Q: An exposed methionine sits on a helix of the target, an SCP2 domain-containing protein from Actinomycetes, and an 83-residue minibinder is modelled against it.

The target sequence is: MKYASQEWLSRQTALQQTFAVRPGATARVQYRLTNAPGGGEIRYYADVRDGRAVEQQLGDDPAADGTMTASFGDSVAILRGELPPTTAFMEGRIKLAGDVAKLGKLMPLTQTAEYKRHLTQLCEETDFS

The starting binder is: MLSKKEVYELIMKLVKEDFEKMLKKLKENGMSEETLESLKQAYDVIQLQIDFSANNPEALKELYKLFKRLLKMYEKAIEKHNA

Predicted starting complex, target first:
Amino acid sequence: MKYASQEWLSRQTALQQTFAVRPGATARVQYRLTNAPGGGEIRYYADVRDGRAVEQQLGDDPAADGTMTASFGDSVAILRGELPPTTAFMEGRIKLAGDVAKLGKLMPLTQTAEYKRHLTQLCEETDFS
Amino acid sequence: MLSKKEVYELIMKLVKEDFEKMLKKLKENGMSEETLESLKQAYDVIQLQIDFSANNPEALKELYKLFKRLLKMYEKAIEKHNA
Repeated sequence: MKYASQEWLSRQTALQQTFAVRPGATARVQYRLTNAPGGGEIRYYADVRDGRAVEQQLGDDPAADGTMTASFGDSVAILRGELPPTTAFMEGRIKLAGDVAKLGKLMPLTQTAEYKRHLTQLCEETDFS
Repeated sequence: MLSKKEVYELIMKLVKEDFEKMLKKLKENGMSEETLESLKQAYDVIQLQIDFSANNPEALKELYKLFKRLLKMYEKAIEKHNA
């Protein structure tokens, strides 16, 4: 699957349905991946409910609670397990805007074993070219 | 040897003290409101991560090291601002 395609987003959504329910880890998140191949950016949004992305779509969500921005290259490093998301945020490689408190409540999910296993599986299925 | 709870409480205390010192330093050096807000956001997020890792002393120590690296970035920003 091509990274950050609609097919890729749908696959990630399906994998996350096996996650534990985490009450309060709820936000509508706009993603922006800058410096994408071809020189533009890739935009997609996620509806995260209780620790699971229940829907992800290419495009913009005007009802998003906030925006998470990172370079395309850094997003690939995160998916490959080479750059921890918390490290990326603290080093300014991930920027949060909007309702930062809501988005920040999602960050601990990236430290769970189930999240790391899902990233490993997804990465194995992903074409980064 | 510190218990898991004692490690958690120590790391929270150190992060809070270091945050307050840096916030004061940013204000004293006339840094932008955007810069002050970015430090406050980082502090809020790291507290959530520390709470999530409360029973994992190794993770808590790594989070503190990460926060110290963040603080070094703010020190460099102050130096650049004053150059």

How do they fit together?

A: All structures and binding outcomes here are computed predictions, and none comes from a laboratory measurement. That methionine, target Met90, is surrounded by Val45 and Ile46 from the binder's second helix and Leu66 and Leu70 from its third. The second helix also runs along a stretch of the target from Val100 to Thr112. On the third, binder Met73 lies against target Glu91, which forms a salt bridge with binder Arg69.

Q: Taking that as the parent, the best design so far, what does the binder swap Val45Tyr do?

A: Predicted affinity decreases sharply. The parent's valine nestles among target Phe89, Met90 and Met107, a hydrophobic cluster. The mutant cannot be placed reliably on the target, so its contacts are unknown, but tyrosine is probably too large for this space.

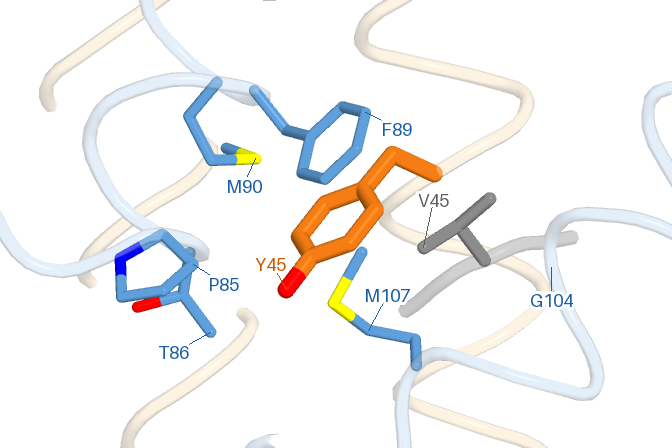
Val45Tyr is shown with the old side chain gray, the new one orange, and target residues, including Phe89, Met90 and Met107, blue. In every panel, a dashed line is a polar contact in that particular model; some don't hold up in repeat predictions, and the text doesn't count them.

Q: What about Gln49Ser, a turn along the second helix?

A: This mutant ranks worse. The glutamine hydrogen-bonds to target Thr86 and rests against Met107 and Pro108. With serine, no dependable binding arrangement emerges. Serine can form hydrogen bonds too, but it may lack the reach needed here.

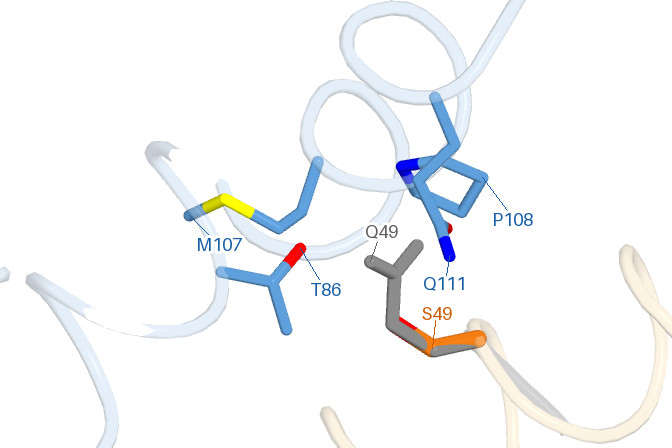
Gln49Ser appears beside target Thr86, Met107, Pro108 and Gln111.

Q: How does Phe52Val fare?

A: It is predicted to bind far worse. Toward the end of the second helix, the phenylalanine ring covers target Pro108, Gln111 and Thr112. The mutant's placement is uncertain. Aromatic rings often stack well on proline, and a small, branched valine presumably cannot supply that broad surface.

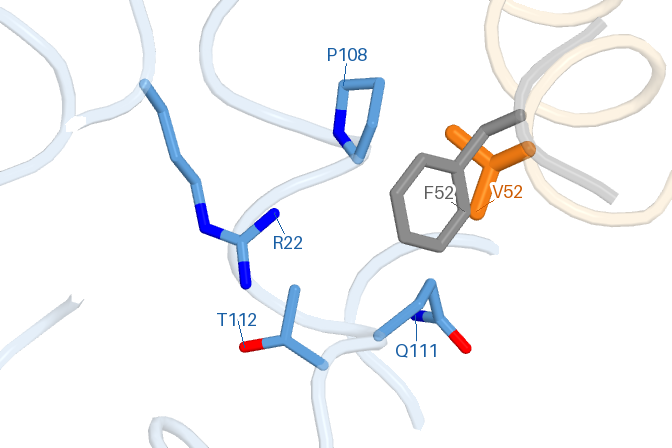
Phe52Val is drawn with target Arg22, Pro108, Gln111 and Thr112.

Q: And Lys21Glu, in the first helix?

A: Predicted affinity is essentially unchanged, and the parent keeps its lysine. Neither side chain makes lasting contact with the target, which is probably why reversing the charge matters so little.

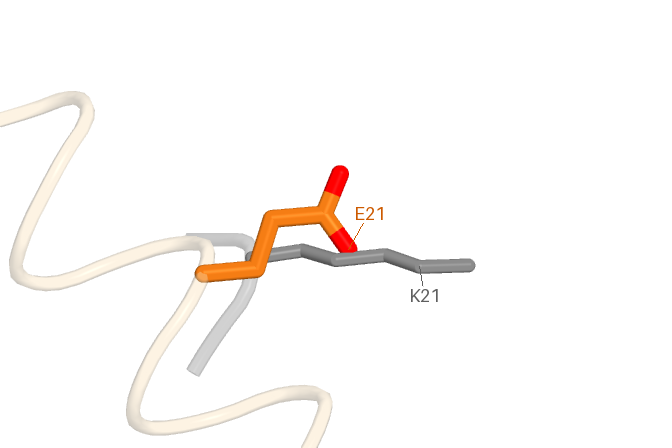
Lys21Glu is shown with no target residue near enough to draw.

Q: What happens with Gln41Trp?

A: The swap is expected to hurt badly. The glutamine, on the second helix, leans on target Val100, whereas the mutant has no trustworthy bound model. Although a hydrophobic neighbour might seem to suit tryptophan, its rigid double ring may be too bulky to fit.

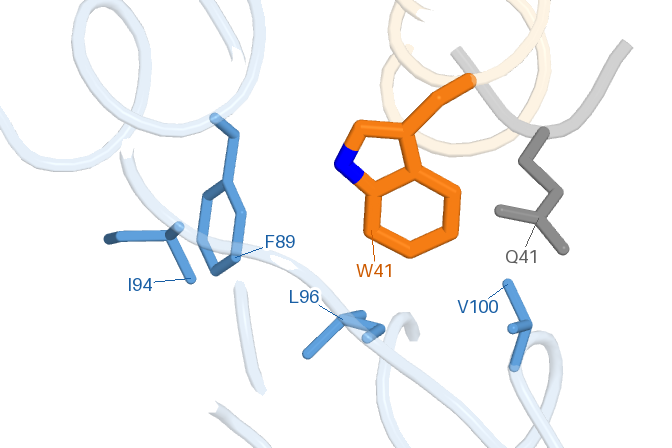
Gln41Trp appears with target Phe89, Ile94, Leu96 and Val100.

Q: How does Gln49Glu compare with the parent?

A: Predicted affinity increases, and this mutant becomes the parent. Glutamate keeps the hydrogen bond to target Thr86 and the packing against Thr86, Met107 and Pro108, so the contacts alone do not explain the gain. It has glutamine's reach, which serine lacks, and its charged end may accept a stronger hydrogen bond.

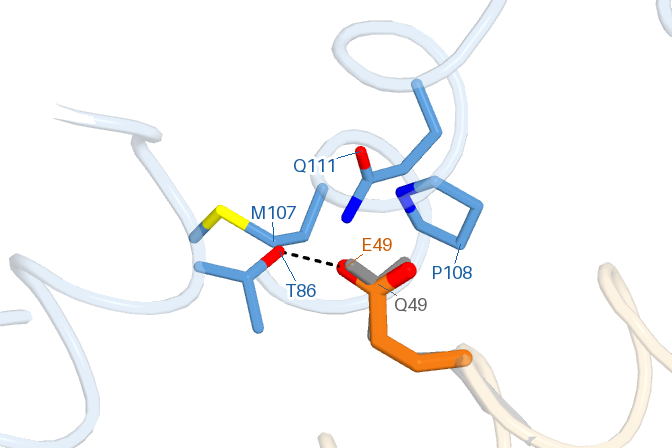
Gln49Glu is pictured among target Thr86, Met107, Pro108 and Gln111.

Q: With Glu49 in the binder, what does Leu66Tyr do?

A: It ranks far worse. From the third helix, the leucine fits against target Thr86, Thr87 and Met90. The tyrosine mutant gives no reliable picture of the complex. A plausible reading is that the longer, flat side chain crowds the target helix.

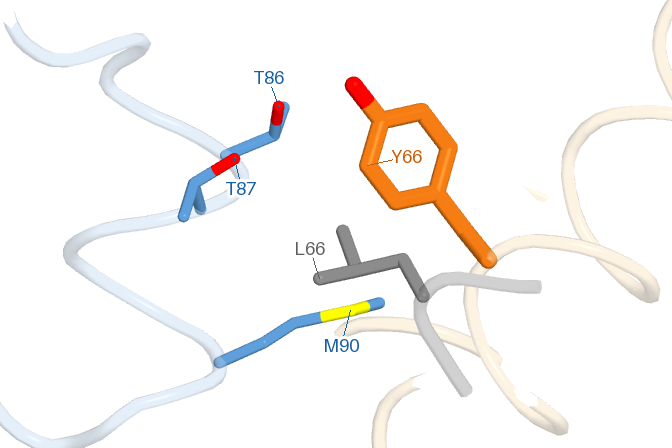
Leu66Tyr is shown near target Thr86, Thr87 and Met90.

Q: And Leu70Thr, one turn further on?

A: This one is predicted to bind better, so it is carried forward with Glu49. Leucine touches target Met90, and so does threonine. A smaller, more polar residue might sit more comfortably beside the methionine, but the unchanged contact leaves the reason open.

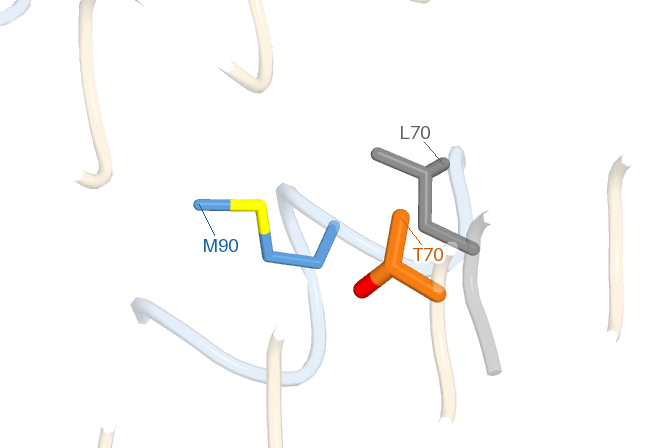
Leu70Thr is drawn next to target Met90.

Q: What is the effect of Leu48Asp on that parent?

A: Predicted affinity decreases steeply. The leucine, on the second helix, lies across target Gly104 and Lys105, while aspartate retains only Lys105. Glycine has no side chain, leaving a shallow surface that a nonpolar group can cover. Any attraction between aspartate and lysine apparently fails to make up for losing that cover.

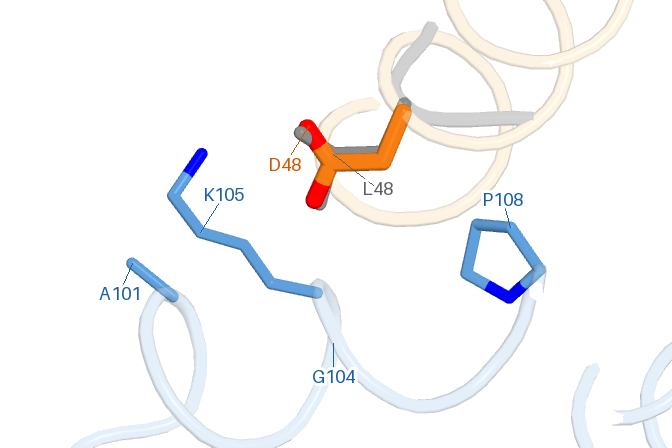
Leu48Asp appears with target Ala101, Gly104, Lys105 and Pro108.

Q: Where does Phe52Gln rank?

A: Far worse than the parent, in which the ring rests on target Pro108 and Thr112. How the mutant would sit is unresolved. Glutamine is longer than valine, but it is flexible and polar, and so likely a poor substitute for an aromatic face.

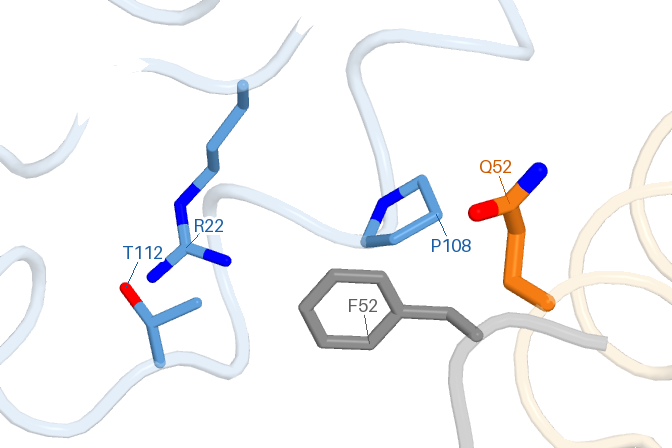
Phe52Gln is pictured beside target Arg22, Pro108 and Thr112.

Q: What about Ala42Lys?

A: The swap is expected to help, and it joins Glu49 and Thr70 in the parent. Alanine at this second-helix position only grazes target Phe89 and Met90, whereas lysine packs against both. No salt bridge appears, so the benefit probably comes from the hydrocarbon stem of lysine, which can lie on a nonpolar patch while leaving its charged tip in water.

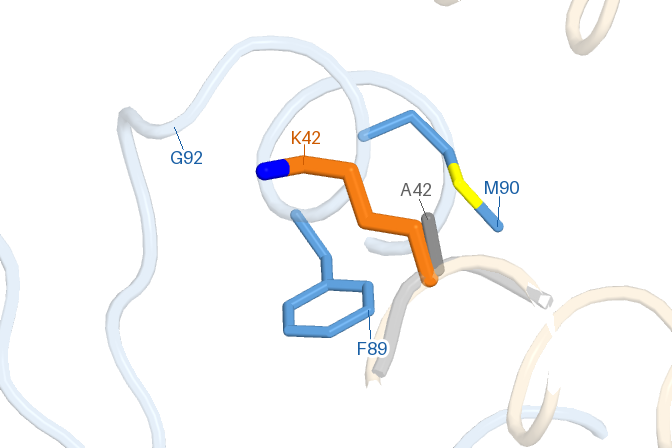
Ala42Lys is shown with target Phe89, Met90 and Gly92.

Q: How does the updated parent respond to Leu66Gly?

A: The mutant is predicted to bind much worse. Leucine's packing against target Thr86, Thr87 and Met90 disappears, and glycine makes no consistent contact in its place. That likely leaves a gap, and glycine's flexibility may also loosen the third helix.

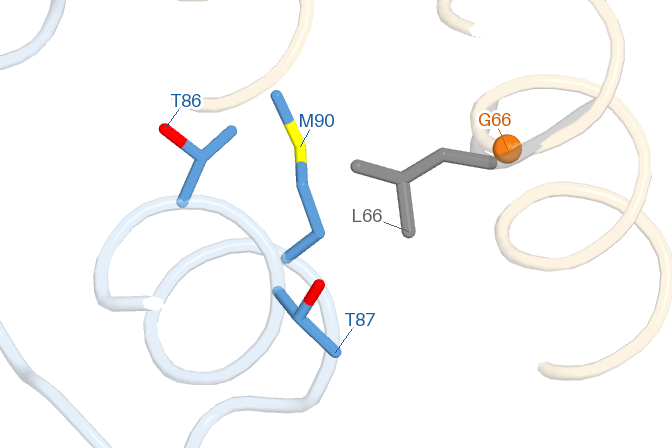
Leu66Gly is drawn opposite target Thr86, Thr87 and Met90.

Q: What comes of Phe52Ile?

A: Predicted affinity decreases greatly. Phenylalanine spans target Pro108 and Thr112, but isoleucine reaches only Pro108. Elsewhere, binder Glu49 loses target Met107, while binder Phe67 meets target Met90 and binder Thr70 hydrogen-bonds to that methionine's backbone. With valine and glutamine also ranking far worse, the position seems to need a broad, flat ring, and being nonpolar is apparently not enough.

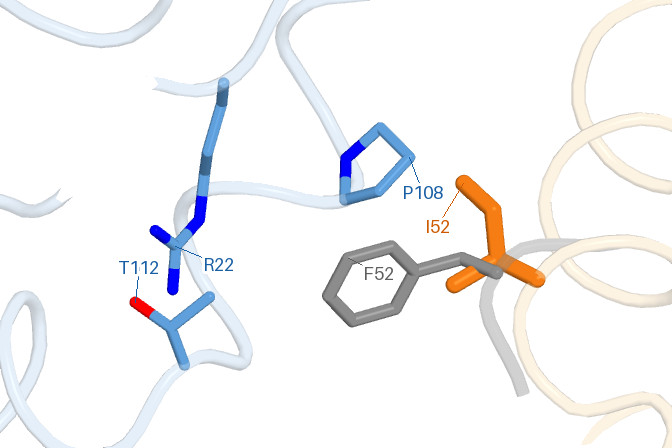
Phe52Ile is shown next to target Arg22, Pro108 and Thr112.

Q: And Leu66Tyr, now that the binder carries Lys42 and Thr70?

A: Again it ranks far worse. Where leucine meets target Thr86, Thr87 and Met90, tyrosine merely brushes Thr87. Binder Thr70 gains a hydrogen bond to the backbone of target Met90, which does not rescue the mutant. Together with the glycine result, this suggests that the position needs a nonpolar side chain of about leucine's size.

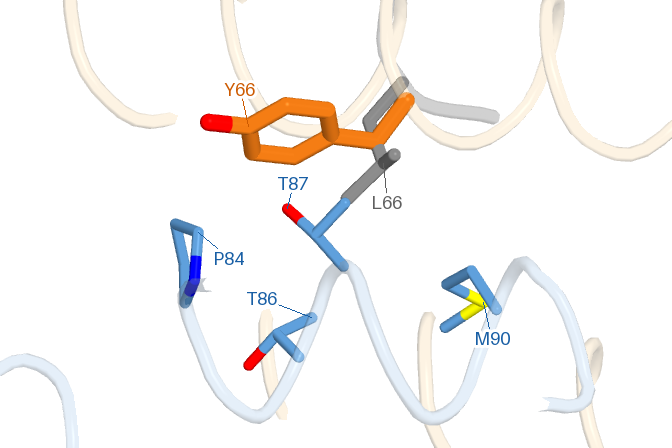
Leu66Tyr appears alongside target Pro84, Thr86, Thr87 and Met90.

Q: What does Gln41Tyr do?

A: It brings a large decrease in predicted affinity. Tyrosine touches target Val100, as glutamine does, but elsewhere binder Glu49 loses target Met107 and binder Phe67 picks up target Met90. These changes suggest that a bulky ring here disturbs the fit further along the interface, which would also agree with the tryptophan result.

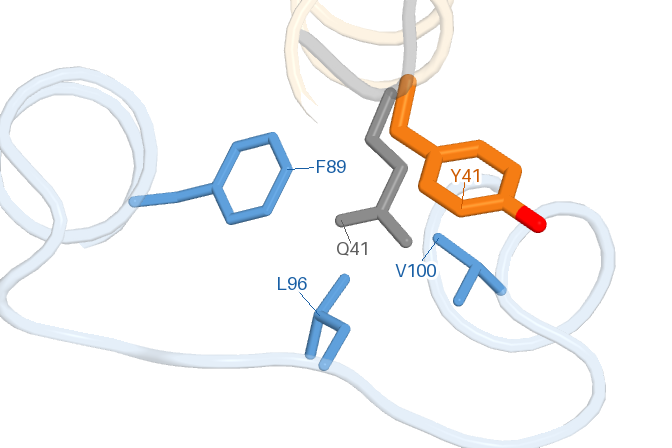
Gln41Tyr is pictured with target Phe89, Leu96 and Val100.

Q: How about Val45Thr?

A: It is expected to hurt a great deal. Threonine keeps valine's contacts with target Phe89 and Met107 but loses Met90. The side chains are nearly the same shape, with a hydroxyl replacing a methyl group. The likely cost is burying that hydroxyl among hydrophobic residues, where it gives up water without finding a good hydrogen-bond partner.

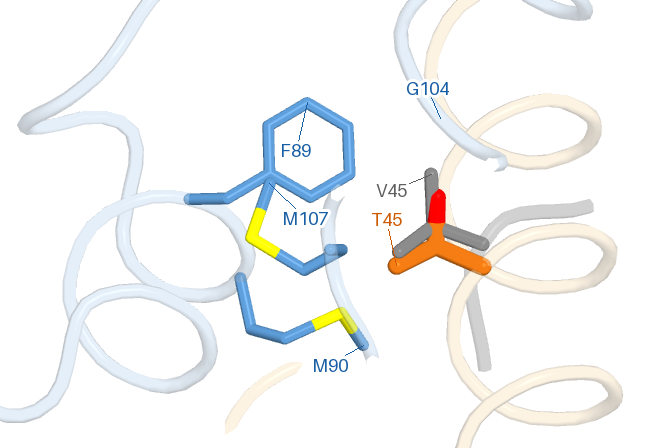
Val45Thr is shown among target Phe89, Met90, Gly104 and Met107.

Q: And Val45Ser at the same position?

A: This mutant is predicted to bind far worse, and the binder shifts on the target. Of valine's partners, serine keeps only target Phe89, and a backbone hydrogen bond now links it to target Gln111. Binder Glu34 gains a hydrogen bond to the backbone of target Gly98, and both it and binder Glu37 meet target Val100. Meanwhile, binder Glu49 loses target Met107 and Pro108, and binder Phe52 also comes off Pro108.

New contacts, then, need not mean a better fit. The tyrosine, threonine and serine results together suggest that a compact, nonpolar residue at binder position 45 holds the helix in place.

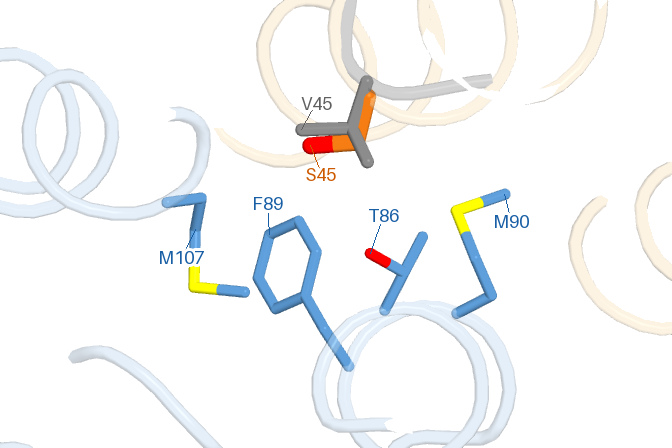
Val45Ser is drawn with the old binder laid onto the new pose, beside target Thr86, Phe89, Met90 and Met107.

Q: Which design is best overall?

A: The one carrying Ala42Lys/Gln49Glu/Leu70Thr. It ranks far better than the start, and its interface is predicted with confidence.

Its sequence is: MLSKKEVYELIMKLVKEDFEKMLKKLKENGMSEETLESLKQKYDVIQLEIDFSANNPEALKELYKLFKRTLKMYEKAIEKHNA

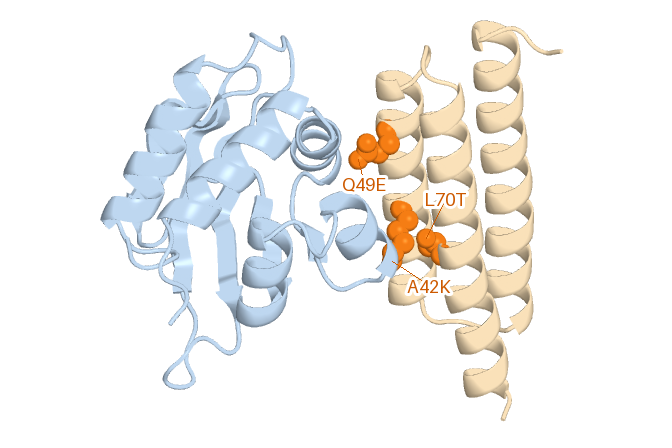
The whole final complex has the target in pale blue, the binder in pale orange, and the side chains changed by Ala42Lys/Gln49Glu/Leu70Thr as orange spheres.

Q: So what does this target want from a binder?

A: The predictions favor closely fitted nonpolar packing around target Phe89, Met90 and Met107. On the binder, that means a compact valine at 45 and a medium-sized leucine at 66, with Ile46 alongside and a long side chain such as lysine at 42. Further along the second helix, they favor Leu48 over target Gly104 and Lys105, and the aromatic Phe52 over target Pro108 and Thr112.

Polar residues suit particular places on the binder. Position 49 appears to need enough length to hydrogen-bond with target Thr86, with glutamate preferred over glutamine. Glutamine is favored over the large rings tried at 41, and threonine over leucine at 70, although Thr70 is not a clear contact in the final model. Binder Met73 still rests on target Glu91, but like Ile46 it is never varied, so its preferences are unknown.

The predictions argue against large aromatics at binder positions 41, 45 and 66, small polar residues at 45, aspartate at 48, serine at 49, glycine at 66, and giving up the ring at 52.